Target, a bacterial antibiotic biosynthesis monooxygenase: MTEPRLVIWVEFTLQPGTREQFLDSVKRNAASSVQGEPGCRRFDVMVPQDGEDTVNLYEIYDDEAAFQAHLQTPHFAKFKSTVTEMILDQKIARLNVWENV

Starting design, an antibody Fv: VH: DVQLQESGPSLVKPSQTLSLTCSVTGDSITRSPWSWIRKFPGNRLEYMGYVFASGRTVYNPSLKSRISITRDTSKNQYYLDLNSVTTEDTATYYCANRVLKYWGQGTLVTVSA VL: DIVLTQSPATLSVTPGNSVSLSCRASQSVGALLHWYQQKSHESPRLLIKAASTLLSGIPSRFSGSGSGTDFTLSINSVETEDFGMYFCQQFLSNPYTFGGGTKLEIK

Modelled complex:
């Protein structure tokens, strides 16, 4: 039986002109998360097709404890401290995987 | 240079709503999130919450049922409303940007009958 | 809530001597901790961001170190303008929280 995994969906709206710097930082955080965290299953970095100063993240963790462990990592701390002043808006949603096909 | 200035009443009666205004000059309030912080007697600081450029808010859970942070982009102002105050809400109130780099000078609000 | 405990509550020092102020978190905050100075009748002033990054315009006698749960603000050769309150603040998660402060006063 498939246990539900935790999805973290993030939408960032960024200060104009900062998206490339933001992408460089978040790509390093994503890579470190997948490679170094046993509870991080997936970390996709996406840009919406309609071409604004936005970035979306699709993250999959084993559970809430795994997500909390991610927040404690040095690579997350470095990411957050680098990009906080670039962020105009941030939305975070938590979802449970309902169907694992 | 970014400057922030709090304004509003210095005295509020218990059970009423404490309402403050932060006037921002030197930057648009549609840039960077903006916050309210308070300092109680005895030097305890509390981060009350902040409002994103979109108008969406994040509140301290301890205040969630009583706090409202709103903004008026045409006046370049944002606001604090704290409902149902008690004497425990007596504090110096500061407006600041979310990362607490720019601060207002603070305004003392006393809650007393 | 993440509780930040600062020690000592008061630190008396003769100008020219060096001091260290402690901030301890109830759970790890990584490096996501700021240090502020507040002098009498002034607003807080950000000194050090993210545990160890000194802000522009802050004297080099200030430094920060630590990660996880144990953080230190150091002032090398304290000057008379350094007396006042010092606060740590975590920005890992809402609600962002402050320590209770350390008062640095003249001995």
């Amino acid at each position: 039986m498939t246990e539900p995994r935790l999805v973290i969906w993030v939408e960032f709206t960024l200060q104009p002109g900062t998206r490339e710097q933001f992408l460089d930082s978040v790509k390093r955080n994503a890579a470190s998360s997948v490679q170094g965290e046993p509870g991080c299953r997936r970390f996709d970095v996406m840009v919406p097709q309609d071409g604004e100063d936005t970035v979306n993240l699709y993250e999959i963790y084993d559970d809430e404890a795994a997500f909390q462990a991610h927040l404690q990592t040095p690579h997350f701390a470095k990411f957050k401290s680098t990009v906080t002043e670039m962020i105009l808006d941030q939305k975070i949603a938590r979802l449970n995987v309902w169907e694992n096909v | 240079d970014v400057q922030l200035q709090e304004s509003g009443p210095s005295l509020v009666k218990p059970s009423q709503t404490l309402s403050l205004t932060c006037s921002v000059t030197g930057d648009s309030i549609t840039r960077s999130p903006w916050s309210w912080i308070r300092k109680f007697p005895g030097n305890r600081l509390e981060y009350m919450g902040y409002v994103f450029a979109s108008g969406r808010t994040v509140y301290n859970p301890s205040l969630k049922s009583r706090i409202s942070i709103t903004r008026d982009t045409s006046k370049n102002q944002y606001y604090l409303d704290l409902n149902s105050v008690t004497t425990e809400d007596t504090a110096t109130y500061y407006c600041a940007n979310r990362v607490l780099k720019y601060w207002g000078q603070g305004t003392l609000v006393t809650v007393s009958a | 809530d993440i509780v930040l405990t600062q020690s000592p509550a008061t630190l008396s020092v003769t100008p020219g001597n060096s001091v260290s102020l402690s901030c301890r978190a109830s759970q790890s905050v990584g490096a996501l901790l700021h240090w502020y100075q507040q002098k009498s009748h002034e607003s807080p002033r950000l000194l050090i961001k993210a545990a160890s990054t000194l802000l522009s315009g802050i004297p080099s006698r200030f430094s920060g170190s630590g990660s996880g749960t144990d953080f230190t603000l150091s002032i090398n050769s304290v000057e008379t303008e350094d007396f006042g309150m010092y606060f740590c603040q975590q920005f890992l998660s809402n609600p962002y929280t402050f320590g209770g402060g350390t008062k640095l006063e003249i001995k």

The site combines a helical stretch of the target, from about Leu71 to Glu85, with the strand running from Leu88 to Lys91. The heavy chain (HC) meets the strand through CDR-H2, where HC Phe52 lies against Leu88, Asp89 and Gln90, and HC Ala53 makes a backbone hydrogen bond with Leu88. The light chain (LC) covers the helical side, with LC Leu32, LC Phe91 and LC Leu92 gathered around Phe76 and Lys80.

Binder residues always carry HC or LC and are numbered sequentially along each chain, while unlabelled residues belong to the target. All structures here are computed, and each gain or loss in binding is a model's assessment of the interface, not a measurement. Each variant is compared with the parent, the best design up to that point.

The first variant pairs HC S32W with HC S54H, and the result is a large predicted loss. HC Ser32 only grazes Gln15 and Leu88 in the parent, while HC Ser54 hydrogen bonds to Asp89. The variant has no reliable placement on the target. Two small side chains become rings, so crowding is plausible, but either could be responsible. The starting design remains the parent.

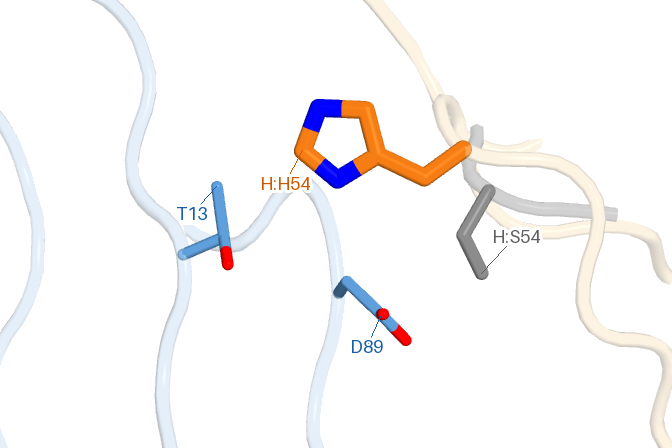
HC S54H near target Thr13 and Asp89, with the old side chain in gray, the new one in orange and target residues in blue. These views use one predicted model apiece and draw its polar contacts as dashes; a bond that most other predictions lack is treated as absent in the text.

HC R56N with LC F91D leaves predicted binding about the same. HC Arg56 forms a salt bridge with Asp89, hydrogen bonds to the Gln90 backbone and rests against Lys91, whereas the shorter, neutral asparagine offers just a hydrogen bond to Asp89. LC Asp91 keeps the backbone hydrogen bond to Lys80 but gives up the phenylalanine's packing, and HC Arg98 ends up near the like charge of Lys80. The changes may be tolerated or may offset each other, and neither is kept.

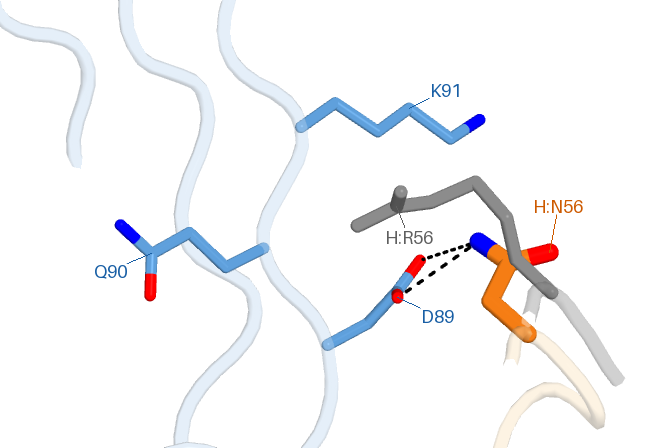
HC R56N with target Asp89, Gln90 and Lys91.

Combining LC A31D and LC L32F brings a large predicted loss. In the parent, LC Ala31 brushes Ala77 and LC Leu32 sits against Phe76, Ala77 and Lys80. No dependable complex emerges for the variant. A rigid ring may not fit so close to the helix, though the new charge next door could also matter.

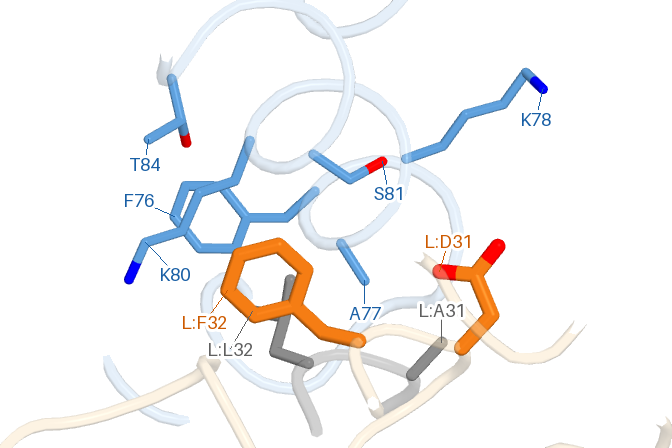
LC A31D and LC L32F beside the target helix, including Phe76, Ala77, Lys80 and Ser81.

Next come HC S32R and LC L32R, for a large predicted loss. One arginine replaces a serine at the fringe of Leu88, and the other puts a long, positive side chain where leucine packs against Lys80. Bulk or charge repulsion could be at fault, but the binding mode is too uncertain to tell. The parent stays.

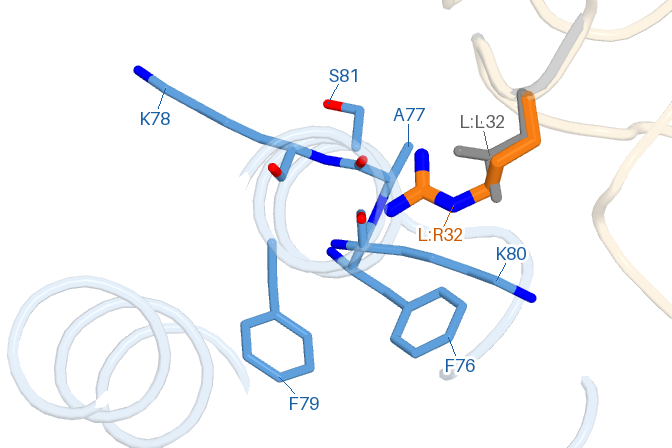
LC L32R, laid onto the parent's pose, with target residues Phe76 through Ser81.

HC F52W together with LC G30F gives a predicted gain. Tryptophan keeps the phenylalanine's contacts with Leu88, Asp89 and Gln90, and its larger ring system also reaches Ile87. LC Gly30 hardly meets Gln72, but phenylalanine there spreads across Gln72, Thr73, Pro74 and Ala77.

Elsewhere, HC Pro33 now packs against Leu88 and HC Arg98 hydrogen bonds to Thr84, while LC Ser28 loses its bonds to Gln72 and LC Phe91 its packing on Lys80. Both new rings cover more target surface, which probably outweighs those losses, though their shares cannot be separated. This variant becomes the parent.

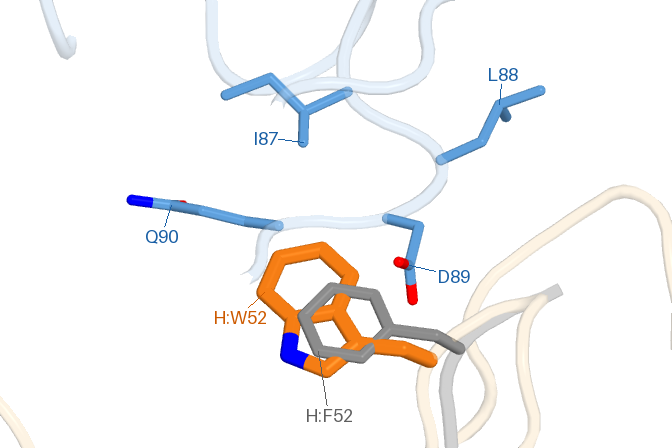
HC F52W with target Ile87, Leu88, Asp89 and Gln90.

A large predicted loss follows HC P33Y with HC W52H. Both parent residues lie against Leu88, and the variant cannot be placed with confidence. Histidine is smaller and more polar than tryptophan, while tyrosine adds bulk and removes proline's backbone constraint. Either could upset the fit along the strand.

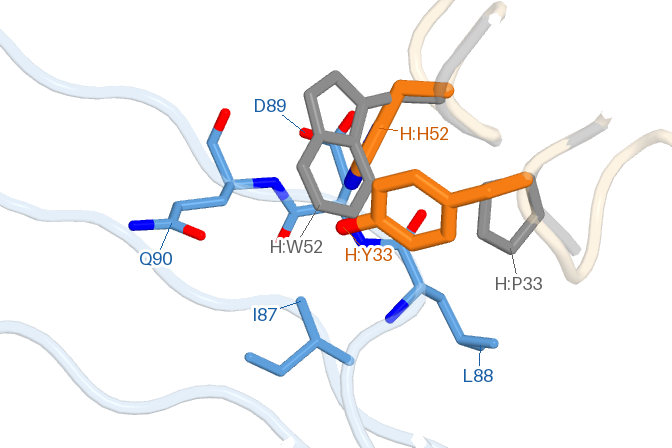
HC P33Y and HC W52H, laid onto the parent's pose, with target residues Ile87 through Gln90.

For HC R98S with LC F30L, the prediction is a large loss. HC Arg98 hydrogen bonds to both the backbone and side chain of Thr84, a reach that serine is unlikely to match. Leucine stays hydrophobic but lacks the flat face that LC Phe30 presents to Pro74 and its neighbours. With no trustworthy structure for the variant, both explanations remain inferences.

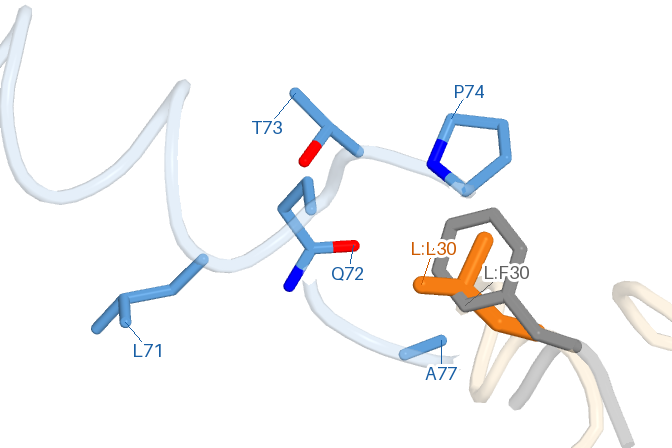
LC F30L with target residues Leu71 through Pro74, and Ala77.

In CDR-L3, LC S93Y and LC N94E produce a predicted gain. The serine only skims Lys80, whereas tyrosine packs against Leu71 and hydrogen bonds to its backbone, a job suited to a ring with a polar tip. LC position 94 has no steady target contact before or after. LC Leu92 picks up Ala77 as LC Leu32 lets go of it, and LC Phe91 loses its backbone bond to Lys80. The contacts point toward the tyrosine, but it is not tested alone. Both mutations carry forward.

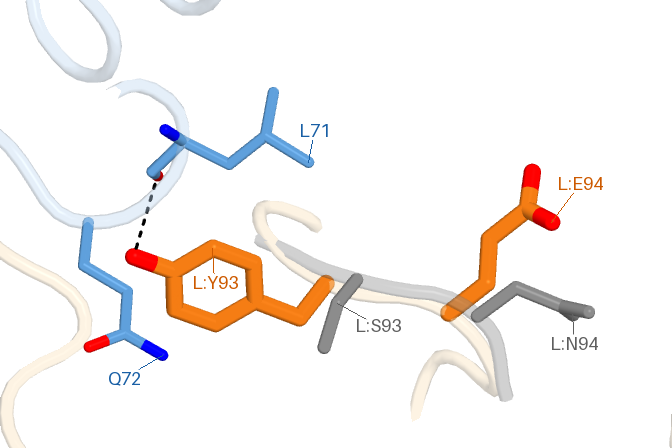
LC S93Y and LC N94E, with target Leu71 and Gln72.

Two lysines, HC R31K and LC F30K, lead to a large predicted loss. The first conserves the charge of a residue that only just reaches Leu88. The second swaps the ring covering Gln72, Thr73, Pro74 and Ala77 for a flexible, charged chain. That looks the more disruptive change, although the variant yields no credible pose to check it against.

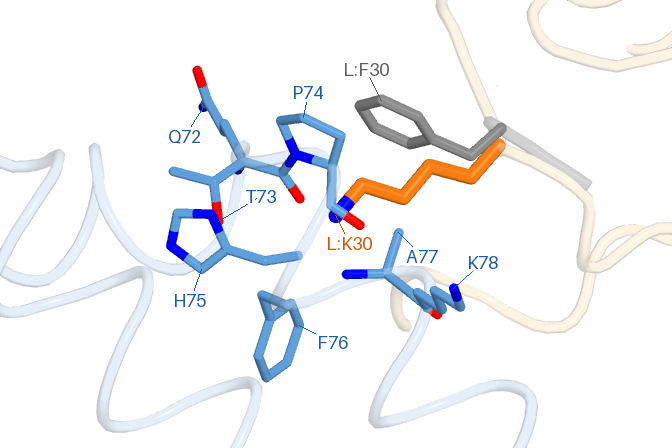
LC F30K, laid onto the parent's pose, with target residues Gln72 through Lys78.

With LC A31E and LC F91D, the model predicts a gain. LC Ala31 has no stable contact in this parent, while glutamate extends to pack against Lys78 and Ser81. LC position 91 gives up packing on Thr84 and now only grazes Lys80, and LC Leu32 regains Ala77. Neither acid forms a salt bridge with the target, but negative charge may suit a helix bearing Lys78 and Lys80. The pair joins the parent.

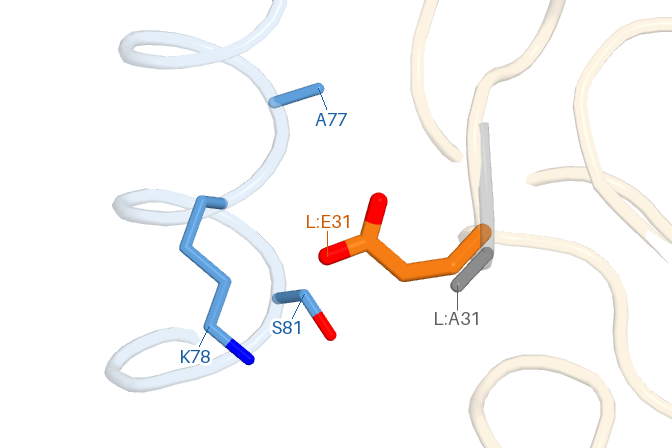
LC A31E with target Ala77, Lys78 and Ser81.

On its own, HC W52L causes a large predicted loss. Where tryptophan spans Ile87 to Gln90, leucine touches only Asp89. HC Arg31 gains a backbone hydrogen bond to Gln15, but HC Arg98 loses a bond to Thr84, LC Glu31 leaves Ser81, and the salt bridge between LC Lys49 and Glu85 disappears. Being hydrophobic is evidently not enough here. The broad ring seems to help seat both chains, and it stays.

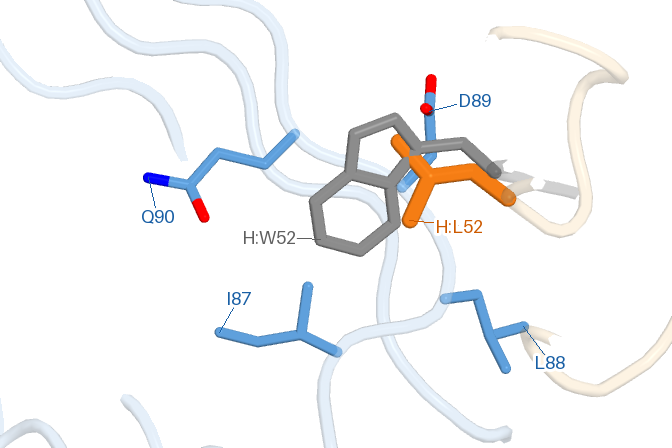
HC W52L with target residues Ile87 through Gln90.

HC W52F with LC E31G comes out as a predicted loss. Phenylalanine holds Asp89 and Gln90 but misses Ile87 and Leu88, and glycine gives up the glutamate's contacts with Lys78 and Ser81. Once again HC Arg31 bonds to Gln15 while HC Arg98 loses a bond to Thr84. Each mutation reduces coverage, so both may contribute, and the parent is retained.

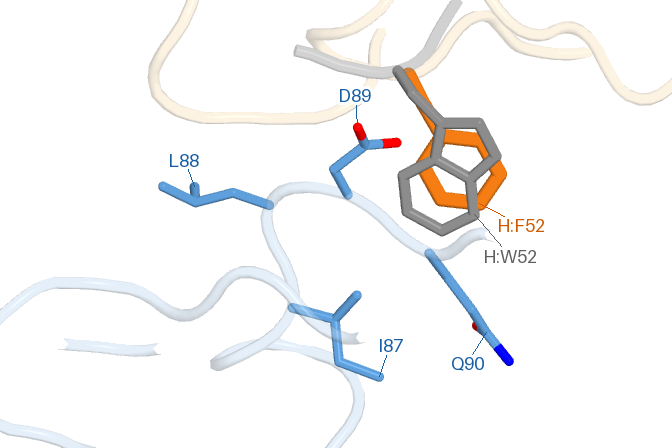
HC W52F with target Ile87, Leu88, Asp89 and Gln90.

There is essentially no predicted change from LC F30Y with LC L32T. Tyrosine preserves the phenylalanine's packing and adds a hydrogen bond to the Gln72 backbone. Threonine barely reaches Ala77 and Ser81, where leucine packs against both of these and Lys80. LC Leu92 takes up Lys80, and LC Glu31 slips off Ser81. The added bond may balance the thinner packing, and neither mutation is adopted.

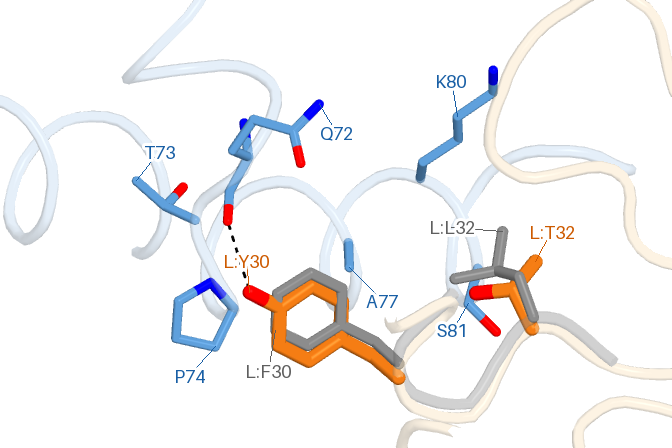
LC F30Y and LC L32T with target residues Gln72 through Pro74, Ala77, Lys80 and Ser81.

The single mutation LC L32V earns a predicted gain. Valine packs only against Ala77, giving up leucine's contacts with Lys80 and Ser81, and LC Glu31 also leaves Ser81. In exchange, LC Leu92 packs against Lys80 and HC Arg31 makes a backbone hydrogen bond to Gln15. The contacts alone do not explain the improvement, but a compact nonpolar side chain may let the surrounding loops settle better. This is the new parent.

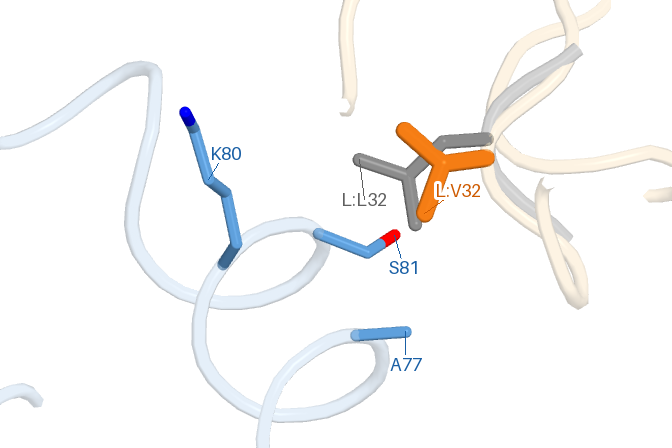
LC L32V with target Ala77, Lys80 and Ser81.

Changing CDR-H2 with HC A53P and HC S54N results in a predicted loss. Proline packs against Leu88 and Asp89, but it has no amide hydrogen, and alanine's backbone bond with Leu88 is gone. Asparagine goes beyond serine's contact with Asp89, adding backbone-mediated bonds and reaching Gln90 and Lys91. LC Asp91 also gains a backbone bond to Lys80.

However, HC Arg56 loses its salt bridge to Asp89 and its packing on Lys91, and HC Arg31 releases Gln15. The new contacts apparently do not make up for the disrupted ones, so the parent stands.

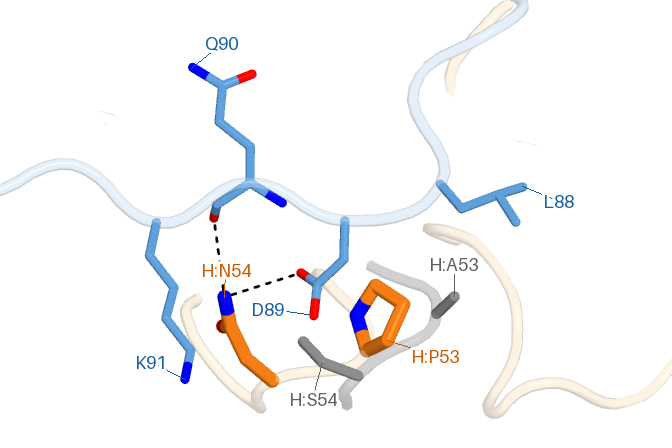
HC A53P and HC S54N with target residues Leu88 through Lys91.

The pairing of HC W52Y and LC V32I registers a large predicted loss. Tyrosine keeps only Asp89 from the tryptophan's footprint, and isoleucine packs against Ser81 instead of Ala77. HC Pro33 leaves Leu88, HC Arg98 loses a bond to Thr84, and LC Glu31 leaves Lys78. The shrunken footprint echoes HC W52L, though the isoleucine may share the blame.

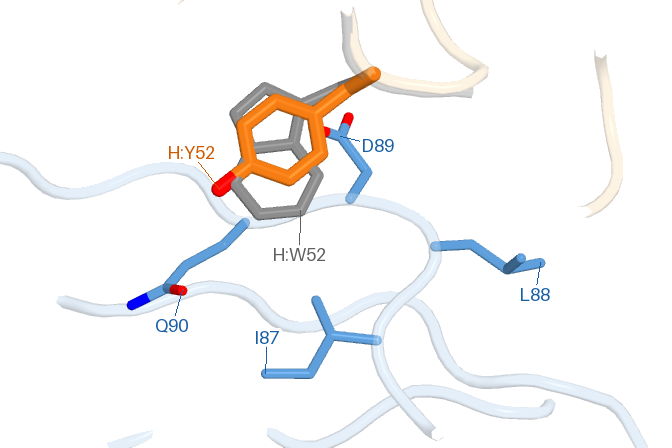
HC W52Y with target residues Ile87 through Gln90.

HC R31G makes no appreciable predicted difference. The backbone hydrogen bond to Gln15 goes, and glycine only brushes Gln15 and Leu88. Neither that bond nor the arginine side chain seems to contribute much, and the parent is kept.

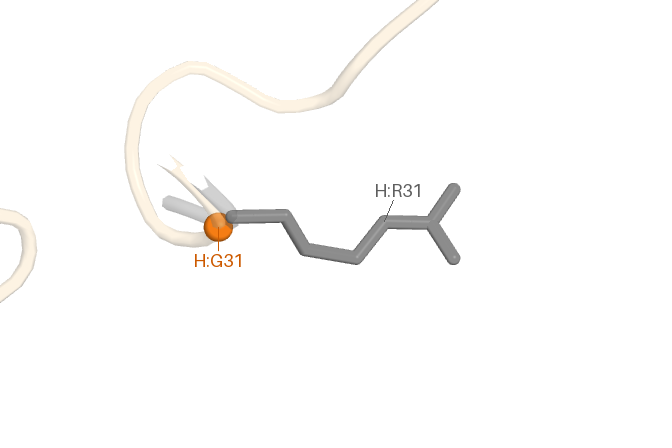
HC R31G, with no target residue close enough to be drawn.

The best design overall is the LC L32V variant, which shows a large predicted gain over the start and a confidently modelled interface. It carries HC F52W and LC G30F, A31E, L32V, F91D, S93Y and N94E.

Final design: VH: DVQLQESGPSLVKPSQTLSLTCSVTGDSITRSPWSWIRKFPGNRLEYMGYVWASGRTVYNPSLKSRISITRDTSKNQYYLDLNSVTTEDTATYYCANRVLKYWGQGTLVTVSA VL: DIVLTQSPATLSVTPGNSVSLSCRASQSVFEVLHWYQQKSHESPRLLIKAASTLLSGIPSRFSGSGSGTDFTLSINSVETEDFGMYFCQQDLYEPYTFGGGTKLEIK

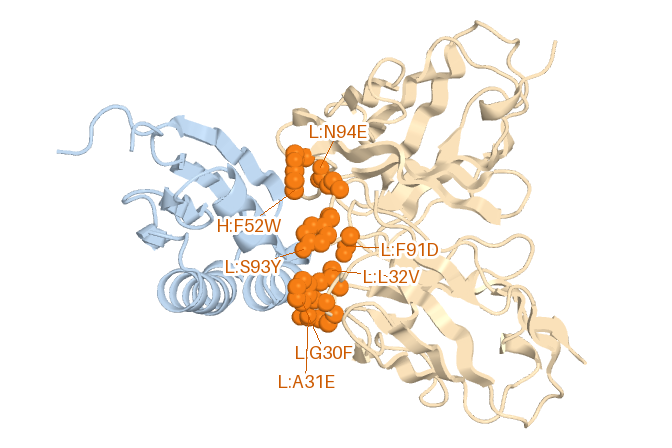
The whole final complex, with the target in pale blue, the binder in pale orange and side chains that differ from the start as orange spheres.

Against this target, the predictions favor broad aromatic coverage of both parts of the site. The clearest preference is tryptophan at HC 52, spanning Ile87 to Gln90, as every variant that replaces it shows a predicted loss. Around it, the favored arrangement has HC Pro33 against Leu88, HC Ala53 free to make its backbone bond, HC Ser54 and HC Arg56 meeting Asp89, and HC Arg98 bonding to Thr84. HC 31 appears permissive.

On the helical side, the predictions favor phenylalanine or possibly tyrosine at LC 30 over Pro74, tyrosine at LC 93 against Leu71, and a compact valine at LC 32 against Ala77. LC Leu92 covers Phe76 and Lys80, LC Lys49 pairs with Glu85, and acids at LC 31 and LC 91 are favored as a pair near the target's lysines. The main thing to avoid is shrinking HC 52. Nonaromatic residues at LC 30, bulky ones at HC 32 or LC 32, and proline at HC 53 also look unfavorable, though that evidence comes only from paired mutations.